# Fitting an antibody to an S4 domain protein

A tryptophan on a helix is the landmark of this site on an RNA-binding S4 domain-containing protein from the Terrabacteria group. The binder is an antibody Fv. All structures and outcomes here are computed predictions, untested by experiment.

Target: MAARDFPVTGGWITLGQALKRLGYVETGGQAKAWLAASAGQVLVNGQPETRRGRKLRPGDTFTVAGETFHCTEGSPAQEGGNSFPPVNVPGRSPVEGF

Starting design: VH: QVQLQQSGPELVRPGASVKMSCKASGYTVFLLRTHWVKQRPGQALEWIGMIQAFLDSLTLNQKFRGKATLNVDKSSNTAYMQLSSLTSEDSAVYYCARIHNSFDYWGQGTTLTVSS VL: DIQMTQSPASLSASVGETVTITCRASENINEYLTWYQQKQGKSPQLLVYNTDFLMEGVPSRFSGSGSGTQFSLKINSLQPEDFGGYFCQHNYSDPITFGGGTKLEVK

Modelled complex:
């Protein structure tokens, strides 16, 4: 199954920031706890990763929640706009992709 | 591979309760949102609610408050929905779904028949 | 609650034709409009989110458009696999609601 592109501006994004952008968490503290609870199911370049501060750069690959992403150069708008469905939760803003 | 496997069909009497399961594989259901929807034959979907146990996030459509109860069992990697005080209006196919990012994963549906 | 009114309720078309299905919200939902496909006896599948963004794997012959209260799903050059049910849904506010559906049948 082909990895989906994940545009990164500014040279890198941390794994914690990527989780937030993907809508799995709302804060860095939640990102830390989420990664701890993932029991080795989060991979960066095929290797288990639990640190929210792990930098992801263009050319890196990461896997979260059973989905694999390939980090590319560019702004989030260049990957077909908002490529992520909104969160169906009252009173919250939709979770946007880049 | 991400999959959602739902429990089998249920035939129950009015006034009873039923508990349906939605077992996830390929990811940890505790960490993500699970949606539940209802579809009566030949009709549009109705959203029942959503649960993400990691964030203590639970939202029910007001129509289903007092009717539906959503839970997640971390150890079995399974989401559950209980429906109470069943009437014929509860006869439907019920789906669990993970809808997040540009991917959607659905269970195959559980058919509930409430018959007097 | 925001009411989603879908039209037409049923539509007959031939392979190769282009069809448009419309959805009207009873109040402004900005761009928070989703389209689903559902084949008879199968679970739903999302096609389009946020009005005009295709889900992964959806053919480019599908396109969404609209804003505010008026939205459309267009299917260019219908294929045999495109016949079935189509539903719109908003996720602007609680509760989310669905349109009544459009049954797309082969002529």
């Amino acid at each position: 199954m082909a990895a989906r592109d994940f545009p990164v501006t500014g040279g890198w994004i941390t794994l914690g920031q990527a989780l937030k952008r993907l809508g799995y968490v709302e804060t860095g503290g939640q990102a830390k706890a989420w990664l701890a609870a993932s029991a080795g199911q989060v991979l960066v370049n095929g290797q288990p990763e639990t640190r929210r501060g792990r930098k992801l750069r263009p050319g890196d690959t990461f896997t979260v929640a059973g989905e694999t992403f390939h980090c590319t150069e560019g702004s989030p708008a260049q990957e077909g706009g908002n490529s992520f469905p909104p969160v169906n939760v009252p009173g919250r803003s939709p979770v946007e992709g880049f | 591979q991400v999959q959602l496997q739902q429990s089998g069909p249920e035939l129950v009497r009015p006034g009873a309760s039923v508990k349906m399961s939605c077992k996830a594989s390929g990811y940890t259901v505790f960490l993500l949102r699970t949606h539940w929807v209802k579809q009566r034959p030949g009709q549009a979907l109705e959203w029942i609610g959503m649960i993400q146990a990691f964030l203590d996030s639970l939202t029910l459509n007001q129509k289903f408050r007092g009717k539906a109860t959503l839970n997640v069992d971390k150890s079995s990697n399974t989401a559950y929905m209980q429906l109470s005080s069943l009437t014929s209006e509860d006869s439907a196919v019920y789906y669990c779904a993970r809808i997040h990012n540009s991917f959607d994963y659905w269970g195959q549906g559980t058919t509930l028949t409430v018959s007097s | 609650d925001i009411q989603m009114t879908q039209s037409p309720a049923s539509l007959s078309a031939s392979v190769g034709e282009t069809v448009t299905i419309t959805c009207r919200a009873s109040e402004n939902i900005n761009e928070y409009l989703t389209w689903y496909q559902q084949k008879q006896g199968k679970s739903p599948q999302l096609l389009v989110y946020n009005t005009d963004f295709l889900m992964e794997g959806v053919p480019s012959r599908f396109s969404g458009s609209g804003s505010g209260t008026q939205f459309s799903l267009k299917i260019n050059s219908l294929q045999p696999e495109d016949f079935g049910g189509y539903f719109c849904q908003h996720n602007y506010s609680d509760p989310i609601t669905f349109g009544g559906g459009t049954k797309l049948e082969v002529k």

Binder residues are marked VH or VL and numbered sequentially along each chain; unmarked residues are the target's. Each step edits the baseline, the best design so far.

## Step 1

Q: VL Tyr49 rests on Asn82 and Pro86, while VL Gln89 has no stable contact. Do VL Y49M and Q89S compromise predicted binding?

A: No, they roughly match the baseline, which stays. VL Met49 only grazes Pro85 and VL Ser89 makes no lasting contact, suggesting that the tyrosine's packing is dispensable.

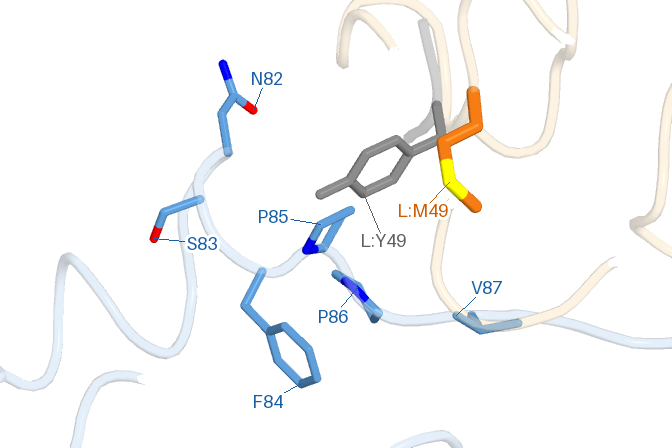
VL Y49M near Asn82, Pro85 and Pro86, with the old side chain gray, the new orange and target residues blue. Dashes in these pictures mark polar contacts in a single prediction; the description keeps to bonds found in a majority of the models.

## Step 2

Q: VH Leu31 lies against Trp34, Ala37 and Ser38, VH Arg33 near the like-charged Arg92, and VL Asn50 against Pro86. Do VH L31I and R33L with VL N50T improve predicted binding?

A: No, a large regression. VH Leu33 reaches Val89 and VL Thr50 reaches Pro85, but VH Ile31 loses Ala37 and VH Tyr105 leaves Glu67. These losses may outweigh any relief of charge repulsion.

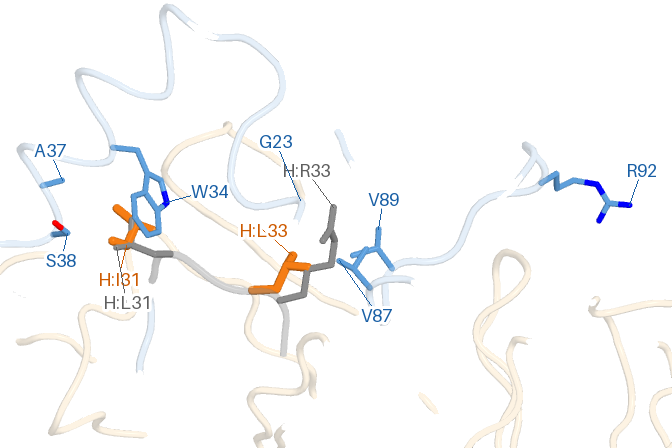
VH L31I and R33L near Trp34, Ala37, Val89 and Arg92.

## Step 3

Q: VH Phe103 leans on Arg4 and Glu67, and VL Tyr49 on Asn82 and Pro86. True or false: VH F103H with VL Y49W would cost some binding.

A: True, predicted binding falls. VH His103 hydrogen-bonds to both old partners and VL Trp49 covers Pro85 through Val87, but VH Tyr105 loses its packing against Glu67. Polar bonds may poorly replace aromatic packing here.

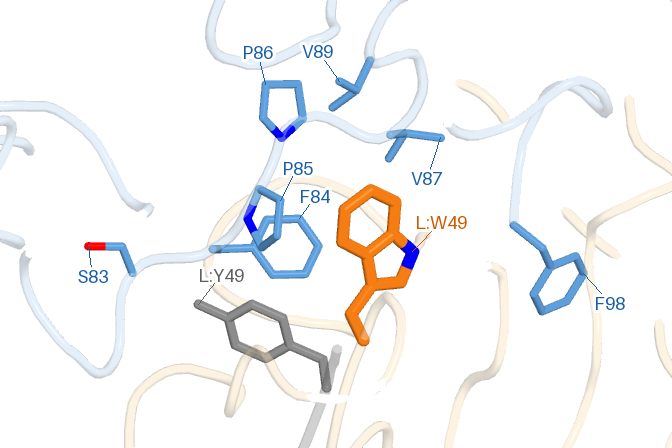
VL Y49W beside Pro85, Pro86 and Val87.

## Step 4

Q: VH Y27R, VH F103Y and VL Y49R replace rings touching Ala65, Arg4/Glu67 and Asn82/Pro86, respectively. Do they compromise predicted binding?

A: Yes, severely. No reliable binding geometry emerges, so contacts cannot explain the loss.

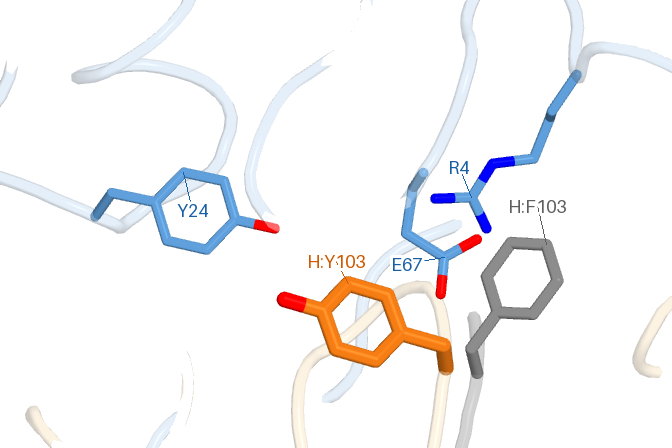
VH F103Y overlaid on the baseline pose, near Arg4 and Glu67.

## Step 5

Q: VH L31E, R33G and F103S change the leucine on Trp34's helix, the arginine near Arg92 and the ring against Arg4 and Glu67. Does predicted binding improve?

A: No, it drops sharply, and the antibody's placement is uncertain. Trading two hydrophobic contacts for polar side chains plausibly contributes.

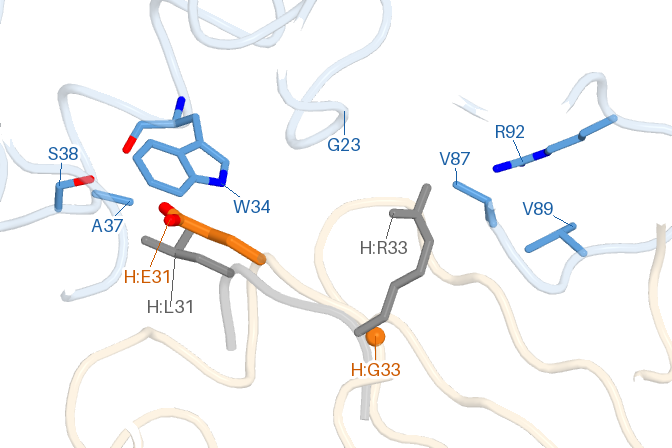
VH L31E and R33G overlaid on the baseline pose, near Trp34 and Arg92.

## Step 6

Q: VH Tyr27 contacts Ala65, and VH Gln52 brushes Tyr24. True or false: VH Y27S and Q52D would cost some binding.

A: True, the predicted loss is large, with no dependable pose. Serine may be too small to support CDR-H1 against Ala65, though the added charge could also matter.

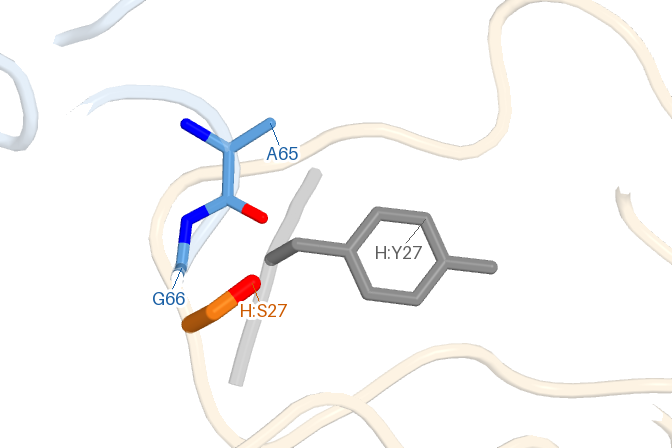
VH Y27S overlaid on the baseline pose, near Ala65 and Gly66.

## Step 7

Q: VH Ser102 just reaches Arg4, while VL Thr51 and Phe53 lack steady contacts. Do VH S102D with VL T51A and F53N compromise predicted binding?

A: Yes, they do. VH Asp102 forms a salt bridge with Arg4, and both VL positions remain unengaged. The pose moves, but the contacts do not explain the decline.

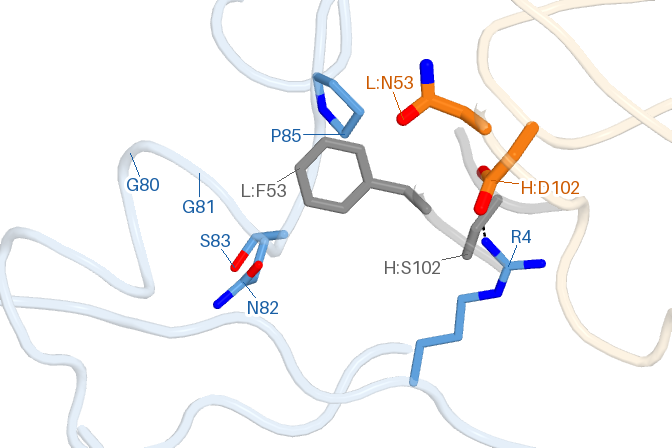
VH S102D and VL F53N with Arg4, Gly81 and Asn82.

## Step 8

Q: VH L31T and R33E alter the residues beside Trp34 and Arg92, and VL Q89G removes an unengaged side chain. Is this a predicted improvement?

A: No, a steep regression. Glutamate could in principle attract Arg92, but the model yields no trustworthy complex to support that idea.

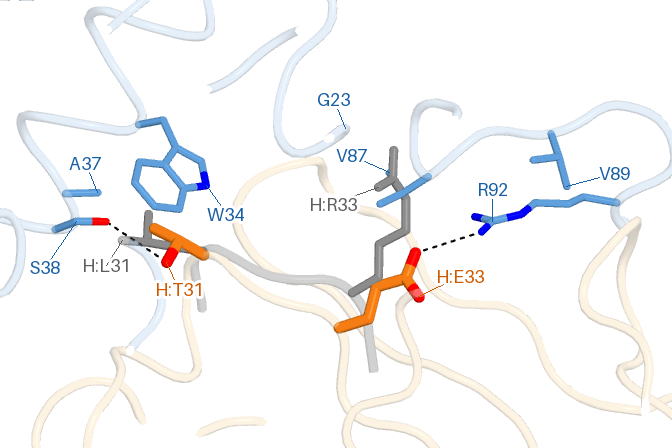
VH L31T and R33E with Trp34, Ser38 and Arg92.

## Step 9

Q: VH Leu32 touches Tyr24 and Ala65. VH Asn101 skims Arg4, Leu22, Tyr24 and Ser83, and VL Asn91 skims Val87 and Asn88. True or false: VH L32V and N101P with VL N91S would cost some binding.

A: False; predicted binding improves, and this becomes the baseline. VH Val32 keeps Tyr24, while VH Pro101 and VL Ser91 make only glancing contacts. In the shifted pose, VH Gln52 hydrogen-bonds to Tyr24's backbone and VH Arg98 to its side chain. A smaller valine and a loop-stiffening proline may permit this fit, but no edit is isolated.

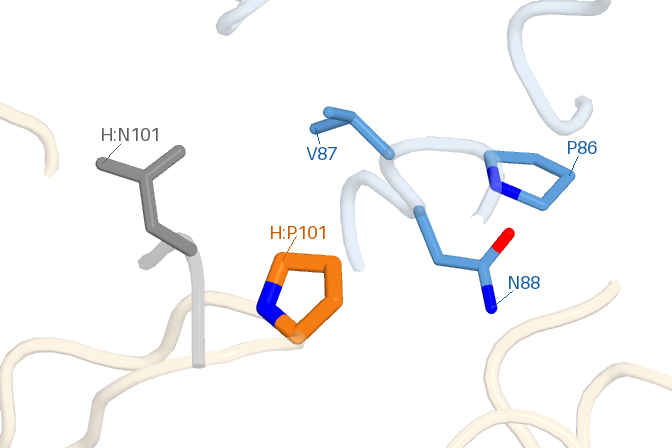
VH N101P near Val87, with the old binder overlaid on the new pose.

## Step 10

Q: VH Arg33 and Gln52 now bond to the backbones of Gly23 and Tyr24, respectively, and VH Phe54 covers Gln30, Ala33 and Trp34. Do VH R33Y, Q52V and F54T compromise predicted binding?

A: Yes, greatly. VH Tyr33 finds Val89, but both hydrogen bonds vanish and VH Thr54 scarcely reaches the helix. Losing polar anchors and a broad ring together probably explains it.

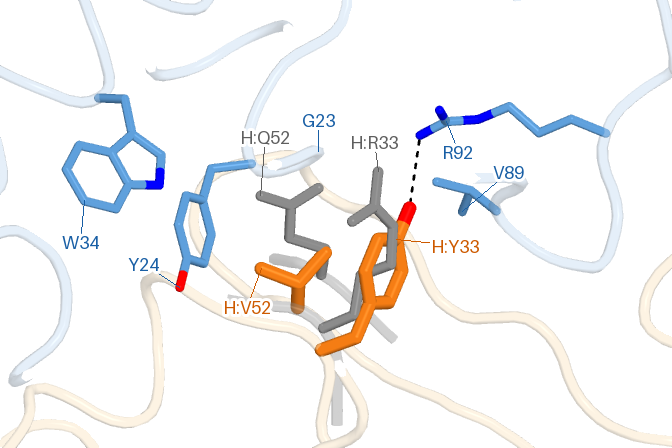
VH R33Y and Q52V near Gly23, Tyr24 and Val89.

## Step 11

Q: VH Tyr27 touches Ala65, VH Leu55 touches Gln30, and VL Tyr49 now touches Pro85. Do VH Y27L and L55Y with VL Y49F improve predicted binding?

A: No, a major regression. VL Phe49 keeps Pro85, and VH Tyr55 bonds to Tyr24's backbone. However, VH Val32 and Gln52 lose their hold on Tyr24, VH Leu27 hardly meets Ala65, and VH Arg98 loses its bond there. New contacts seem to displace more useful ones.

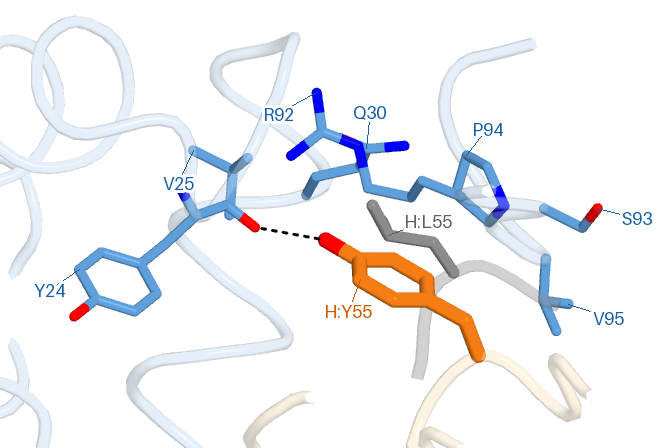
VH L55Y among Tyr24, Gln30, Arg92 and Pro94.

## Step 12

Q: VH Tyr27 meets Ala65, VH Leu31 meets Trp34's helix, and VL Ser91 brushes Asn88 through Pro90. True or false: VH Y27N and L31G with VL S91R would cost some binding.

A: True, much predicted binding is lost. VH Asn27 disengages, and VH Gly31 retains only its backbone hydrogen bond to Trp34. VL Arg91 gains Phe98, apparently too little to offset the missing packing.

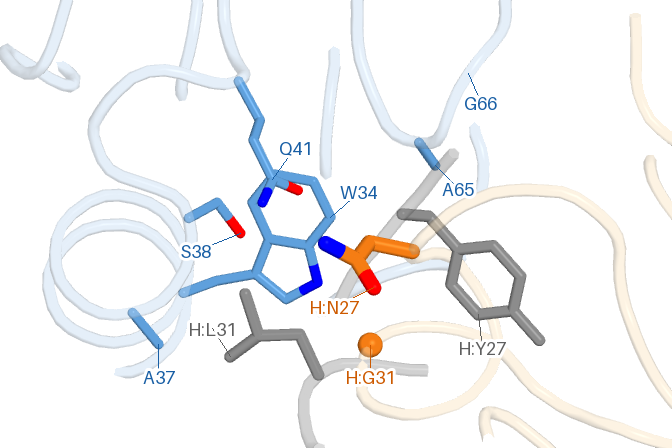
VH L31G and Y27N near Trp34, Ser38 and Ala65.

## Step 13

Q: VH Y27F, L31I and F54Y alter the ring on Ala65 and two residues against Trp34. Do they compromise predicted binding?

A: Yes, heavily. VH Phe27 keeps Ala65, but VH Ile31 again loses Ala37. VH Tyr54 trades Gln30 for Ala37 and hydrogen-bonds to the helix backbone. Exact shape may matter, though these modest changes hardly explain so large a drop.

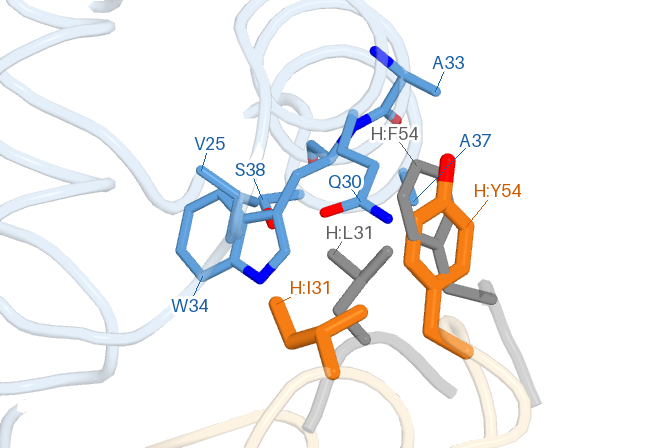
VH F54Y and L31I along Gln30, Ala33, Trp34 and Ala37.

## Step 14

Q: VH Val32 sits against Tyr24, and VH Phe103 against Arg4 and Glu67. Do VH V32W and F103Y represent a predicted improvement?

A: No, a large regression, without a credible pose. Tryptophan may crowd Tyr24, although VH F103Y also appears in step 4 and could share the blame.

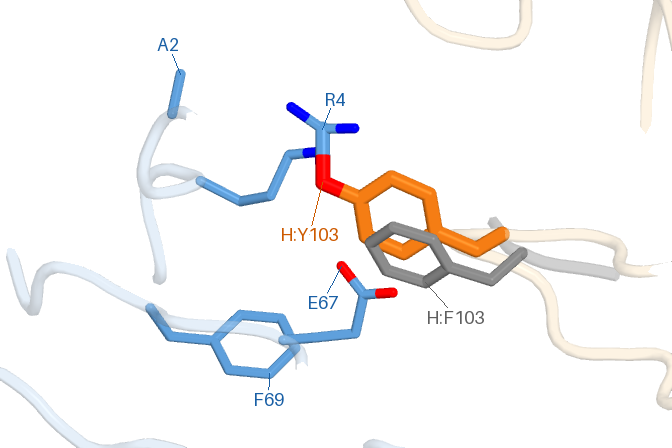
VH F103Y near Arg4, Glu67 and Phe69.

## Step 15

Q: VH Thr28 hydrogen-bonds to Gln41, and VH Ile99 has no persistent contact. True or false: VH T28I and I99L would cost some binding.

A: False; the design gains predicted binding and becomes the baseline. VH Ile28 nestles against Ser38 and Gln41, and VH Leu99 pairs backbone to backbone with Phe98. VH Pro101 also gains Phe84, and VL Tyr32 gains Pro85. Added packing and a better-held target tail may both help.

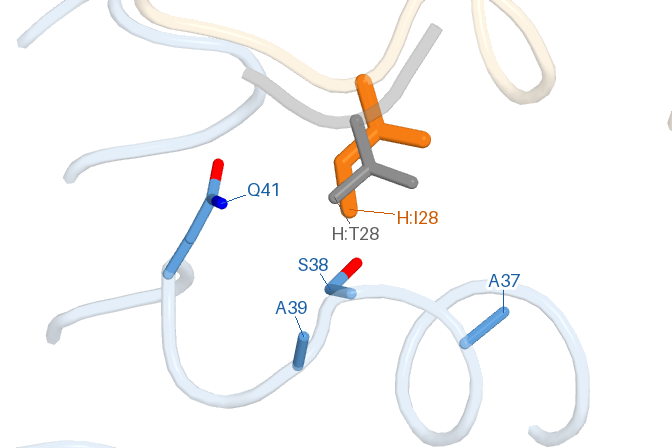
VH T28I beside Ser38 and Gln41.

## Step 16

Q: VH His100 bonds to Leu22's backbone and touches Leu22 and Phe84. VH Pro101 also touches Phe84, while VL Ile96 is unengaged. Do VH H100F and P101D with VL I96Y compromise predicted binding?

A: No, they about match the baseline, which stays. VH Phe100 meets Leu22 without the hydrogen bond, VH Asp101 meets Ser83, and VL Tyr96 takes over Phe84. Gains and losses appear to cancel.

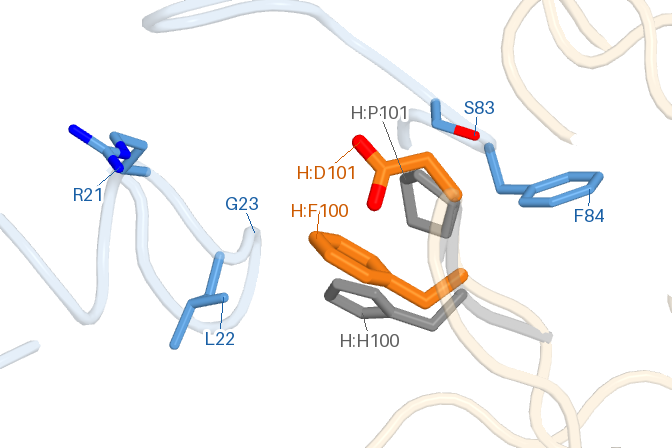
VH H100F and P101D near Leu22, Ser83 and Phe84, with the old binder overlaid on the new pose.

## What this target wants

The best design comes from step 15. It carries VH T28I, L32V, I99L and N101P plus VL N91S, and is predicted to bind far better than the start.

Final design: VH: QVQLQQSGPELVRPGASVKMSCKASGYIVFLVRTHWVKQRPGQALEWIGMIQAFLDSLTLNQKFRGKATLNVDKSSNTAYMQLSSLTSEDSAVYYCARLHPSFDYWGQGTTLTVSS VL: DIQMTQSPASLSASVGETVTITCRASENINEYLTWYQQKQGKSPQLLVYNTDFLMEGVPSRFSGSGSGTQFSLKINSLQPEDFGGYFCQHSYSDPITFGGGTKLEVK

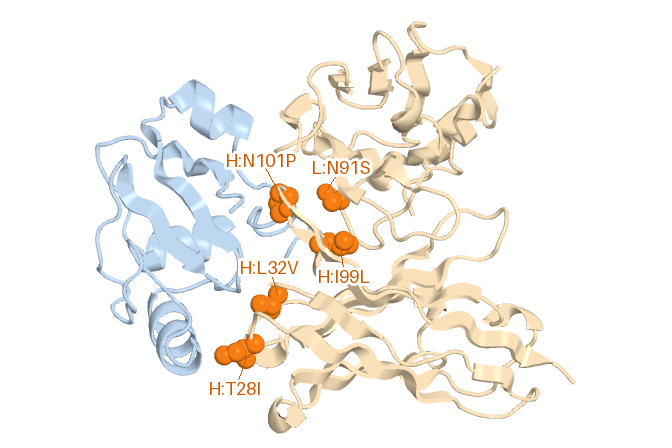
The final complex, with the target pale blue, the binder pale orange and changed side chains as orange spheres.

The predictions favor an interface carried mainly by VH, although grouped edits make each position's preference an inference. Trp34's helix suits hydrophobic partners: VH Leu31, Phe54 and Ile28. Tyr24 suits compact VH Val32, with hydrogen bonds from VH Gln52 and Arg98. The Ala65 and Glu67 region suits the rings of VH Tyr27, Phe103 and Tyr105. Along the tail, VH Leu99 offers its backbone to Phe98 and VH Pro101 its ring to Phe84. VL 49 and VH 100 and 101 tolerate some change.

The predictions argue against replacing VH Tyr27, Leu31, Arg33, Phe54 or Phe103: every variant doing so fares worse, even with similar side chains. They also caution against bulk at VH 32, and against trusting a new hydrogen bond or salt bridge without checking what else moves.